Side-chain requirements for a minibinder against the toxin CcdB

A surface that mixes nonpolar side chains, exposed backbone and charged groups poses a problem of balance: a partner must bury the greasy parts without stranding polar atoms away from water. The site considered here, on the toxin CcdB from Burkholderiales, is of this kind, and the partner is a helical minibinder of 94 residues. All structures and binding effects described are computed, and none has been measured.

Target sequence: MARFDLYLNPNEDSRNSTPYVVDVQSDHVGSLPTRVVIPLRRSNLLGYTGAPSDLLPSFVIDGEDCFLDTPAMAAVPAGVLGKRIGSLGEFRGLIADARDRLFGGY

Starting binder sequence: HMRRIVRRIFGETLKRIKDPKLIELIKKAEEHIYKIIDVVENVEDKEEKKKLFEKHEKAIDELIEKLMKRAPNNYDIAFLVAFVIYALEKLAEN

Predicted starting complex, target first:
């Protein structure tokens, strides 16, 4: 598993509104039994048509409009993540900026 | 300023945690983060800086494992751990 890898949301109960999670943990810290993930929520299913672009950036994933729910960032046990289904590596700048916005900028 | 952010996030988390063992682990992790900040700011020798950083980082990794094991379903702990990993990443960039 690598940084910015995309996974199906492991929680089936919320998968309809929250189809994916993205791994944002630095590869530099790769020996921990945990991964830091941020959920990706469907914009149209939540009535959410536009998110603040710096905190909650939007992406089109498999034809679906989603936004990064940065405030819901959490460490999870690495074993709960299933098979990698893609990557958001091309958006690393947007994701990094969102994390910095969440914590007030370093 | 990273010290201010660390103080705020840890302070807010500790207000919500009642388990004395979790409080102990959280406070130990906070202490190691402050020591890493001091290393980044004050140690000029590149090799010694890396050695001291890695020492405290390893201690933090062990504390993270204990926190996640003791409170596997606690969102406040999951968020705190995510912040700690973010902070270590930012501090390592200097």
């Amino acid at each position: 598993m690598a940084r910015f890898d995309l996974y199906l949301n492991p929680n089936e109960d919320s998968r309809n509104s929250t189809p994916y999670v993205v791994d944002v943990q630095s590869d530099h810290v790769g020996s921990l039994p945990t991964r830091v993930v941020i959920p990706l929520r469907r914009s149209n299913l939540l009535g959410y048509t536009g998110a603040p672009s710096d905190l909650l950036p939007s992406f089109v994933i498999d034809g679906e409009d989603c936004f990064l729910d940065t405030p819901a960032m959490a460490a999870v046990p690495a074993g709960v993540l299933g098979k990698r289904i893609g990557s958001l590596g091309e958006f690393r700048g947007l994701i990094a900026d969102a994390r910095d916005r969440l914590f007030g900028g370093y | 300023h990273m010290r201010r952010i660390v103080r705020r996030i840890f302070g807010e988390t500790l207000k919500r945690i009642k388990d004395p063992k979790l409080i102990e682990l959280i406070k130990k992790a906070e202490e190691h983060i402050y020591k890493i900040i001091d290393v980044v700011e004050n140690v000029e020798d590149k090799e010694e800086k890396k050695k001291l950083f890695e020492k405290h980082e390893k201690a933090i990794d062990e504390l993270i494992e204990k926190l996640m094991k003791r409170a596997p379903n606690n969102y406040d702990i999951a968020f705190l751990v995510a912040f700690v990993i973010y902070a270590l990443e930012k501090l390592a960039e200097n």

In the starting model, the binder's fourth helix lies across the target's strand residues V36, A74 and A75 and its helical residues R99, D100 and F103. The third helix meets target L32, P33 and T34, while the first touches target F103. Each candidate carries substitutions in the binder and is compared with the baseline, the best design up to that point.

The first candidate combines I5Q, A78L and A82I, and its predicted binding strength is far below that of the baseline. No reliable pose emerges. In the starting design, binder I5 rests on target F103, A78 on target A74, and A82 against target V36, M73 and A74. Enlarging the alanines may crowd the strand, and glutamine brings polarity to a nonpolar contact, but these effects cannot be separated here.

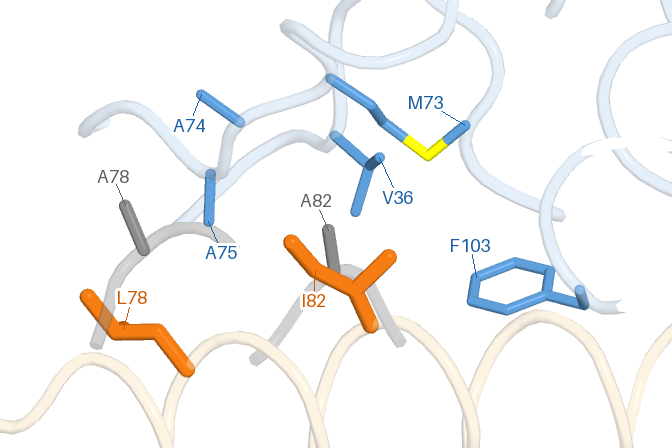
A82I and A78L near target V36, M73, A74, A75 and F103, with old side chains in gray, new ones in orange and target residues in blue. Dashes in these pictures mark polar contacts in a single prediction; some don't hold up in repeat predictions, and the text doesn't count them.

In the A92F candidate, the modelled association with the target is stronger than in the baseline. The alanine in the fourth helix has no persistent contact, whereas the phenylalanine lies against target H28. A ring can cover a histidine that a methyl group cannot reach, which probably explains the gain. A92F enters the baseline.

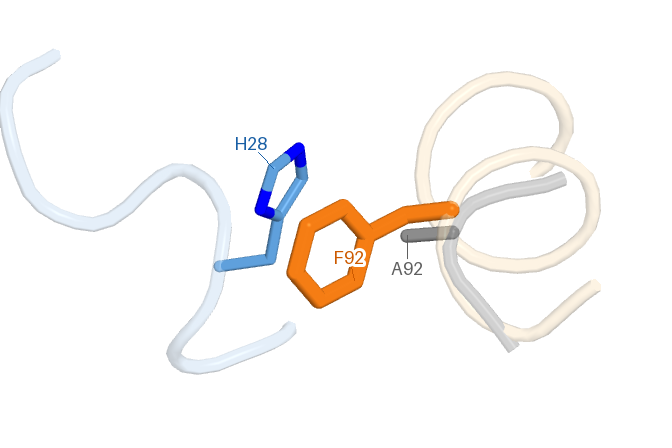
A92F beside target H28.

For E65A, predicted affinity is similar to that of the baseline. The glutamate, in the third helix, leans on target P33, and the alanine gives up this contact. Proline offers no charge to pair with a carboxylate, so the contact is presumably worth little. The baseline is unchanged.

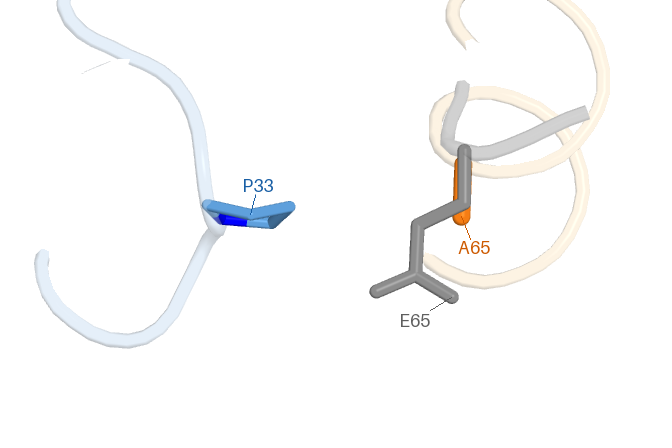
E65A beside target P33.

With E12R, E65A and F83A together, binding is expected to increase over the baseline. Binder E12 has no lasting contact, but R12 forms a hydrogen bond with Y106, the target's terminal residue. Binder R4 and R8 gain hydrogen bonds to the backbone of that tyrosine, and R8 also lies against it. Binder A65 again leaves target P33, while A83 still touches target F103. Arginine plausibly suits the end of the target chain, and the smaller residue at 83 may make room, though neither is tested alone. All three substitutions are carried forward.

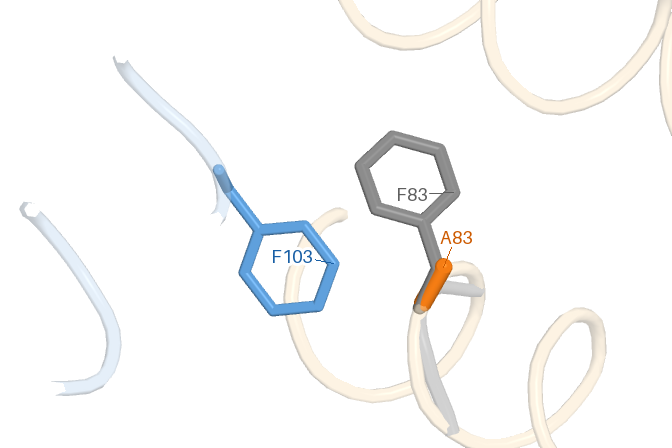
F83A beside target F103.

Y86L counts as a large loss for predicted binding. The tyrosine, in the fourth helix, lies against target R99 and F103 and forms a hydrogen bond with target D100. Leucine keeps F103 but exchanges the other partners for target V36 and M73. Binder F79 also shifts from target F103 to M73, and binder R4 loses its bond to target Y106. The new contacts apparently cannot replace a ring that spans the target helix, and the tyrosine stays.

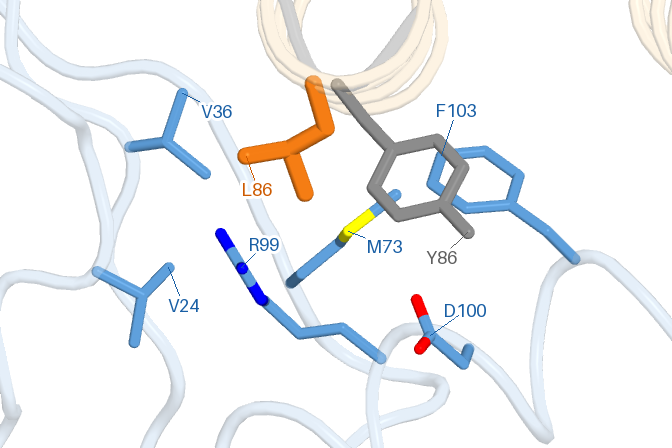
Y86L among target V24, V36, M73, R99, D100 and F103.

The computed binding strength of A82D falls far below that of the baseline, and the model finds no dependable pose. Binder A82 fits against target V36, M73 and A74. Aspartate would add both bulk and a charge with no partner in this nonpolar setting, and either could be responsible. The alanine is kept.

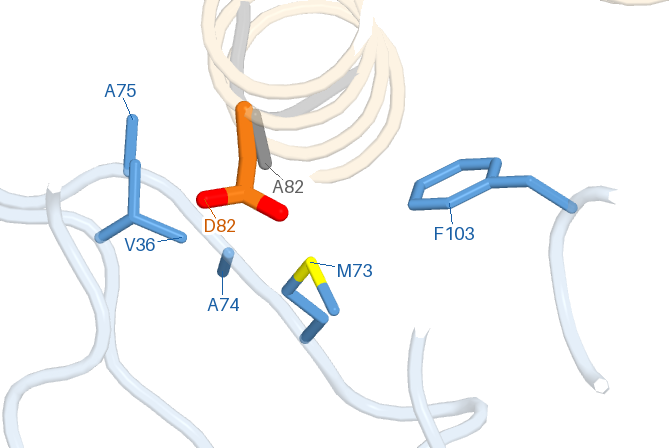
A82D laid onto the earlier design's pose, with target V36, M73, A74, A75 and F103.

In the Y86F candidate, the predicted interaction is weaker than in the baseline. Phenylalanine preserves the contacts with target R99 and F103 but lacks the hydroxyl that bonds to target D100. Since leucine fares worse still, both the ring and its hydroxyl appear to contribute. Binder Y86 is retained.

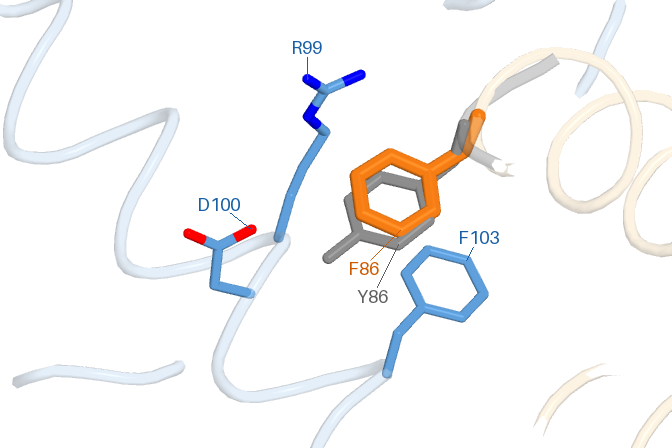
Y86F with target R99, D100 and F103.

For A78L alone, modelled affinity is about equal to that of the baseline. The backbone hydrogen bond to target A75 survives, although the contact with target A74 does not. Binder M68 trades target T34 for P77, binder I85 leaves target L32, and binder F92 reaches target V29. The interface seems to absorb the leucine, which makes it an unlikely sole cause of the first candidate's result. It is not adopted.

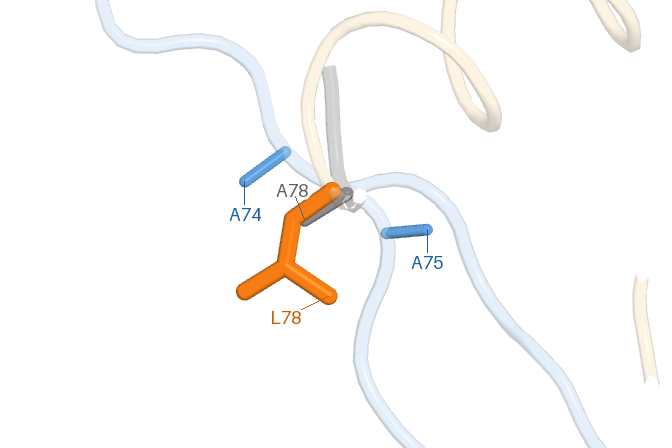
A78L beside target A74 and A75.

Once I9M is introduced, binding is expected to decrease relative to the baseline. The isoleucine, in the first helix, touches target F103 and Y106, while methionine touches only F103. Binder R4 and R12 lose their hydrogen bonds to Y106, and R8 no longer lies against it. New contacts, from binder E57 to the backbone of target G30 and from binder L88 to target V29, do not compensate. The branched isoleucine may steady the target's terminus better than a flexible chain, and it remains.

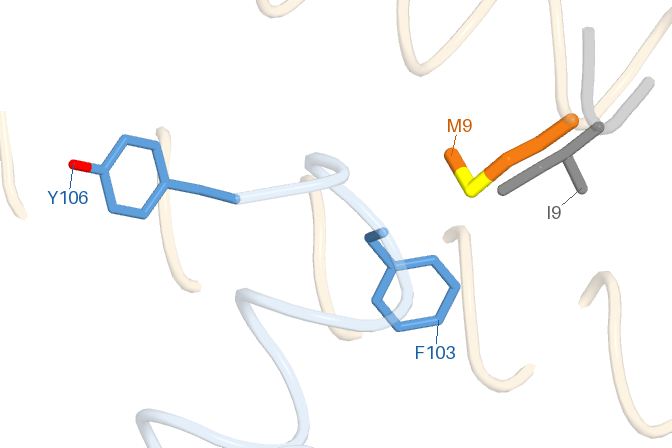
I9M with target F103 and Y106.

The combination of Y75M, A83W and I85M is a heavy loss in predicted binding, and it yields no convincing pose. In the baseline, binder Y75 forms hydrogen bonds with the backbone of target P71 and M73 and lies over A72 and A74. Binder A83 touches target F103, and binder I85 sits among target Q25, L32 and V36. The missing hydroxyl, the bulky indole and the loss of branching are all possible causes, and none of the substitutions is kept.

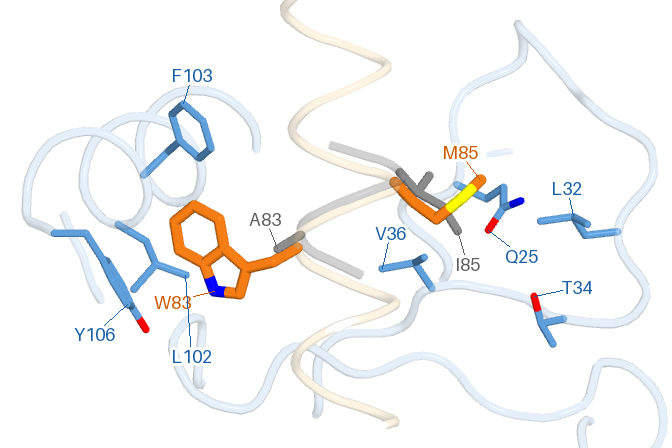
I85M and A83W near target Q25, L32, T34, V36, L102, F103 and Y106.

Predicted binding strength for I64V is level with the baseline. The isoleucine, in the third helix, rests on target L32, which the shorter valine only grazes, while binder I85 picks up target V29. Either these changes cancel or the original contact matters little. The baseline keeps I64.

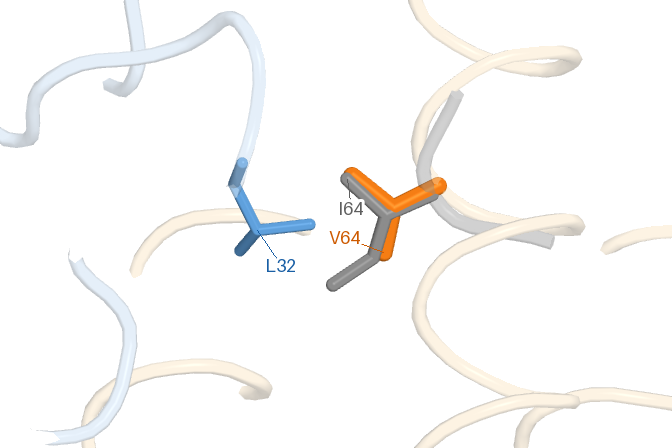
I64V beside target L32.

In the D61K candidate, the computed association is stronger than in the baseline. The aspartate, also in the third helix, touches target L32. Lysine reaches both L32 and V29, and binder L88 joins it on V29. No salt bridge appears, so the gain may come from lysine's hydrocarbon stem, which can cover nonpolar residues while holding its charge toward water. D61K joins the baseline.

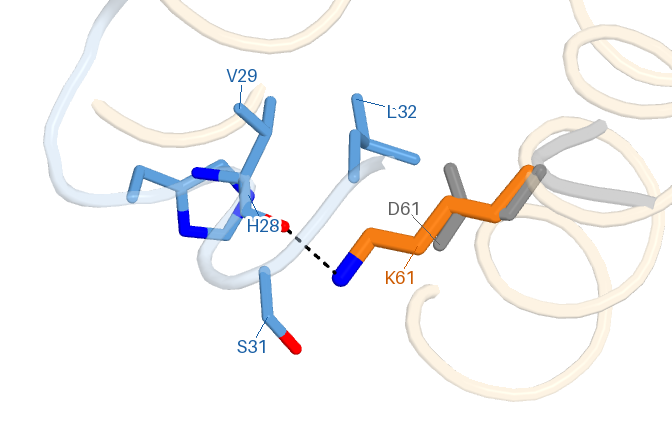
D61K with target H28, V29, S31 and L32.

For F79W, predicted affinity is lower than that of the baseline. The phenylalanine, in the fourth helix, meets target L102, F103 and Y106, but tryptophan retains only F103. Binder R8 and I9 also lose their hold on Y106. The indole seems a poorer fit to this cluster of target side chains, and F79 is retained.

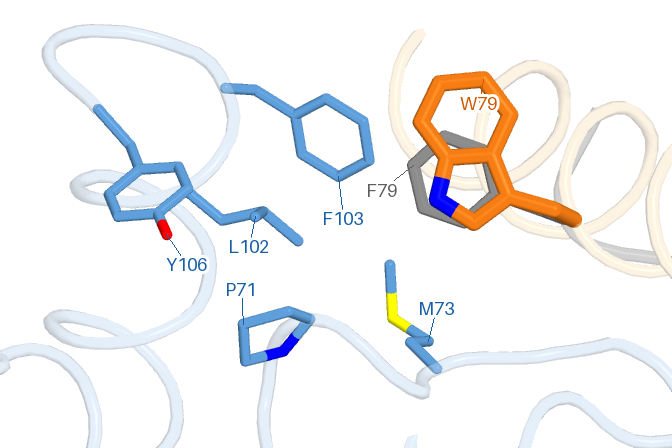
F79W among target P71, M73, L102, F103 and Y106.

With E89R, binding is expected to drop far below the baseline. The glutamate, in the fourth helix, forms salt bridges with target R3 and R99. Arginine keeps the contact with target S26 but replaces those bridges with a positive charge close to R99, and binder Y75 loses its bond to the backbone of target M73. Binder K90 is no longer near the like charge of R99, yet this relief appears minor beside the lost attraction. The glutamate stays.

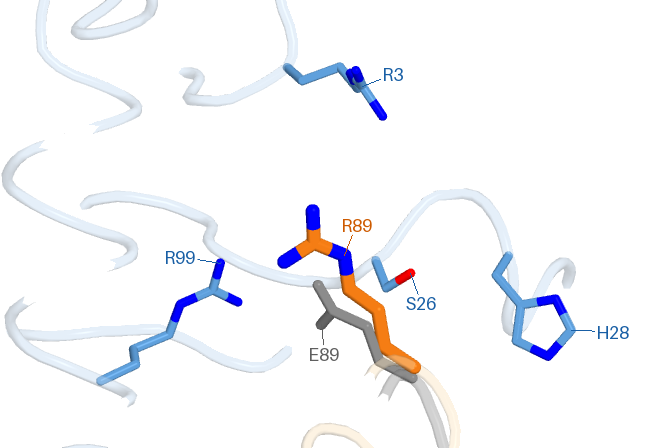
E89R with target R3, S26, H28 and R99.

R4K, Y75F and Y86D together rate as a major loss for predicted binding, and no credible pose is obtained. Each alters a hydrogen-bonding residue: binder R4 bonds to the backbone of target Y106, Y75 to that of target P71 and M73, and Y86 to target D100. Aspartate at 86 would also remove the ring from target R99 and F103 and put a negative charge near D100. The other results at 86 make it a likely contributor, although it is not isolated, and the baseline stands.

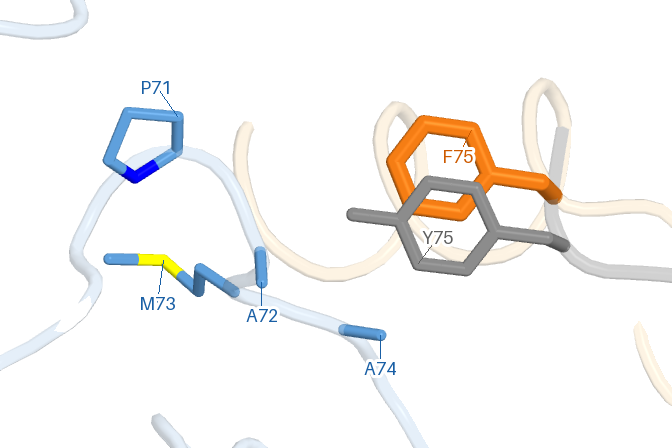
Y75F beside target P71, A72, M73 and A74.

The modelled binding strength of F79L is much lower than that of the baseline. Leucine leaves target L102, F103 and Y106 and merely brushes M73. Binder R8 and I9 again lose Y106. New contacts, from binder I5 to target G104, R8 to the backbone of target F103 and K61 to target S31, do not make up for this. Since both a larger and a smaller residue fare worse, position 79 seems to need the particular shape of phenylalanine, which is kept.

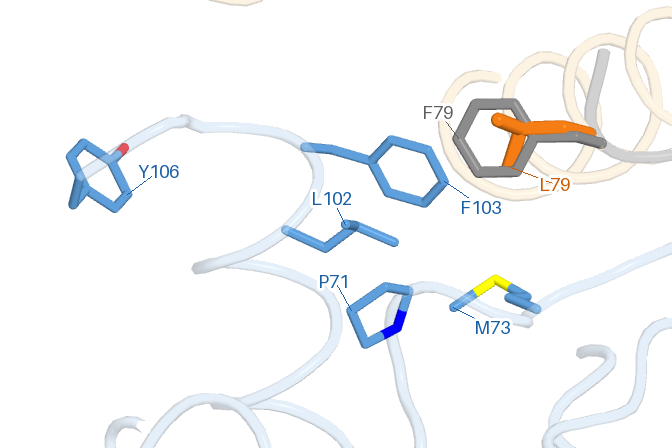
F79L among target P71, M73, L102, F103 and Y106.

In the A78N candidate, the predicted interaction is about as strong as in the baseline. Asparagine keeps both the contact with target A74 and the backbone hydrogen bond to A75, while binder M68 again moves from target T34 to P77. The tolerance of both leucine and asparagine suggests that this position acts mainly through its backbone. The alanine remains.

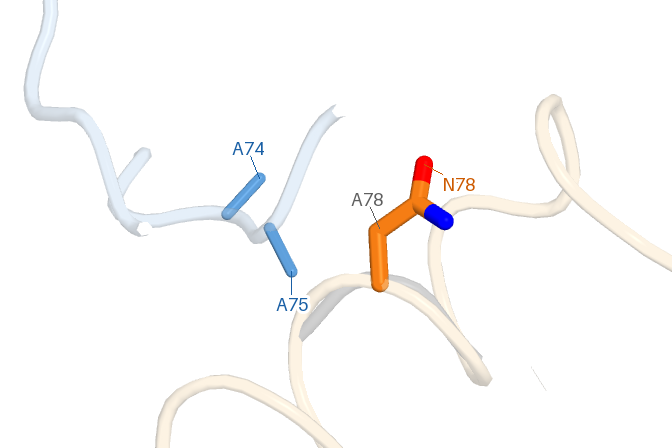
A78N beside target A74 and A75.

For E57L, A82Q and I85V combined, computed affinity is far lower than that of the baseline, and the pose is unresolved. Binder E57 lies against target H28 and forms a hydrogen bond that leucine could not. Valine would shorten binder I85, which touches target Q25, V29, L32 and V36, and glutamine would crowd the place of binder A82 against target V36, M73 and A74. Every enlargement at 82 coincides with loss of the pose, but only aspartate is tested alone. These substitutions are set aside.

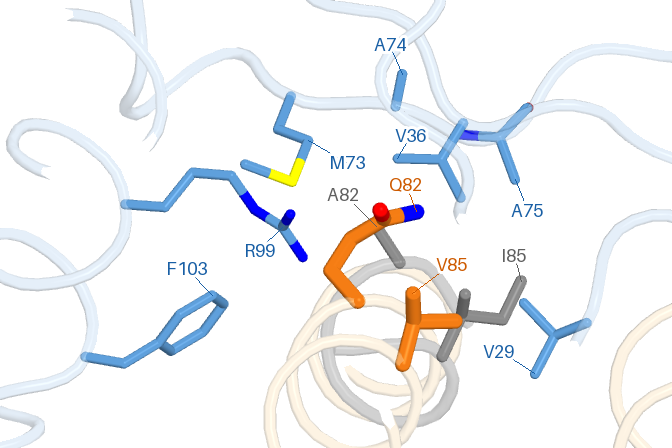
A82Q and I85V near target V29, V36, M73, A74, A75, R99 and F103.

The best design overall carries E12R, D61K, E65A, F83A and A92F. It is predicted to bind far better than the starting design, and its interface is modelled with confidence.

Final binder sequence: HMRRIVRRIFGRTLKRIKDPKLIELIKKAEEHIYKIIDVVENVEDKEEKKKLFEKHEKAIKELIAKLMKRAPNNYDIAFLVAAVIYALEKLFEN

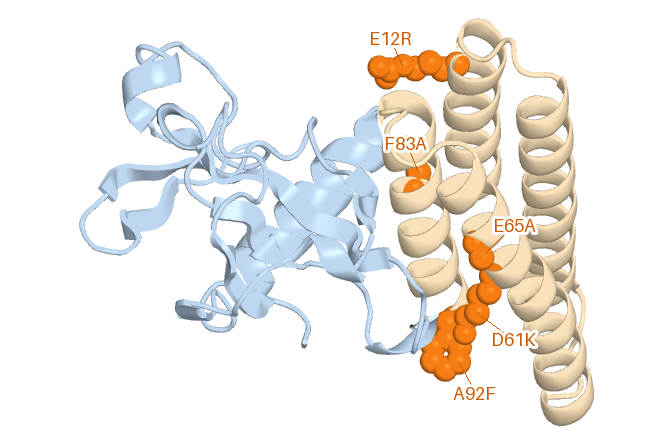
The whole final complex, with the target in pale blue, the binder in pale orange and the side chains that differ from the start as orange spheres.

The predictions favor a binder whose fourth helix carries most of the interface. It needs phenylalanine at 79 against target L102, F103 and Y106, alanine at 82 against target V36, M73 and A74, tyrosine at 86 to span target R99 and F103 and bond to D100, and glutamate at 89 to pair with target R3 and R99. Binder Y75 and I85 are well placed, although the evidence for them comes only from combined substitutions.

Around this core, the models favor phenylalanine at binder 92 over target H28, lysine at 61 across target V29 and L32, and isoleucine at 9 with neighboring arginines around target Y106. Arginine at 12 and alanine at 83 are supported only jointly, while binder positions 64, 65 and 78 tolerate the changes tried. The predictions argue against bulk or charge at 82, a positive charge at 89, removal of the ring or hydroxyl at 86, and substitutions at 9 or 79 that loosen the hold on the target's terminal tyrosine.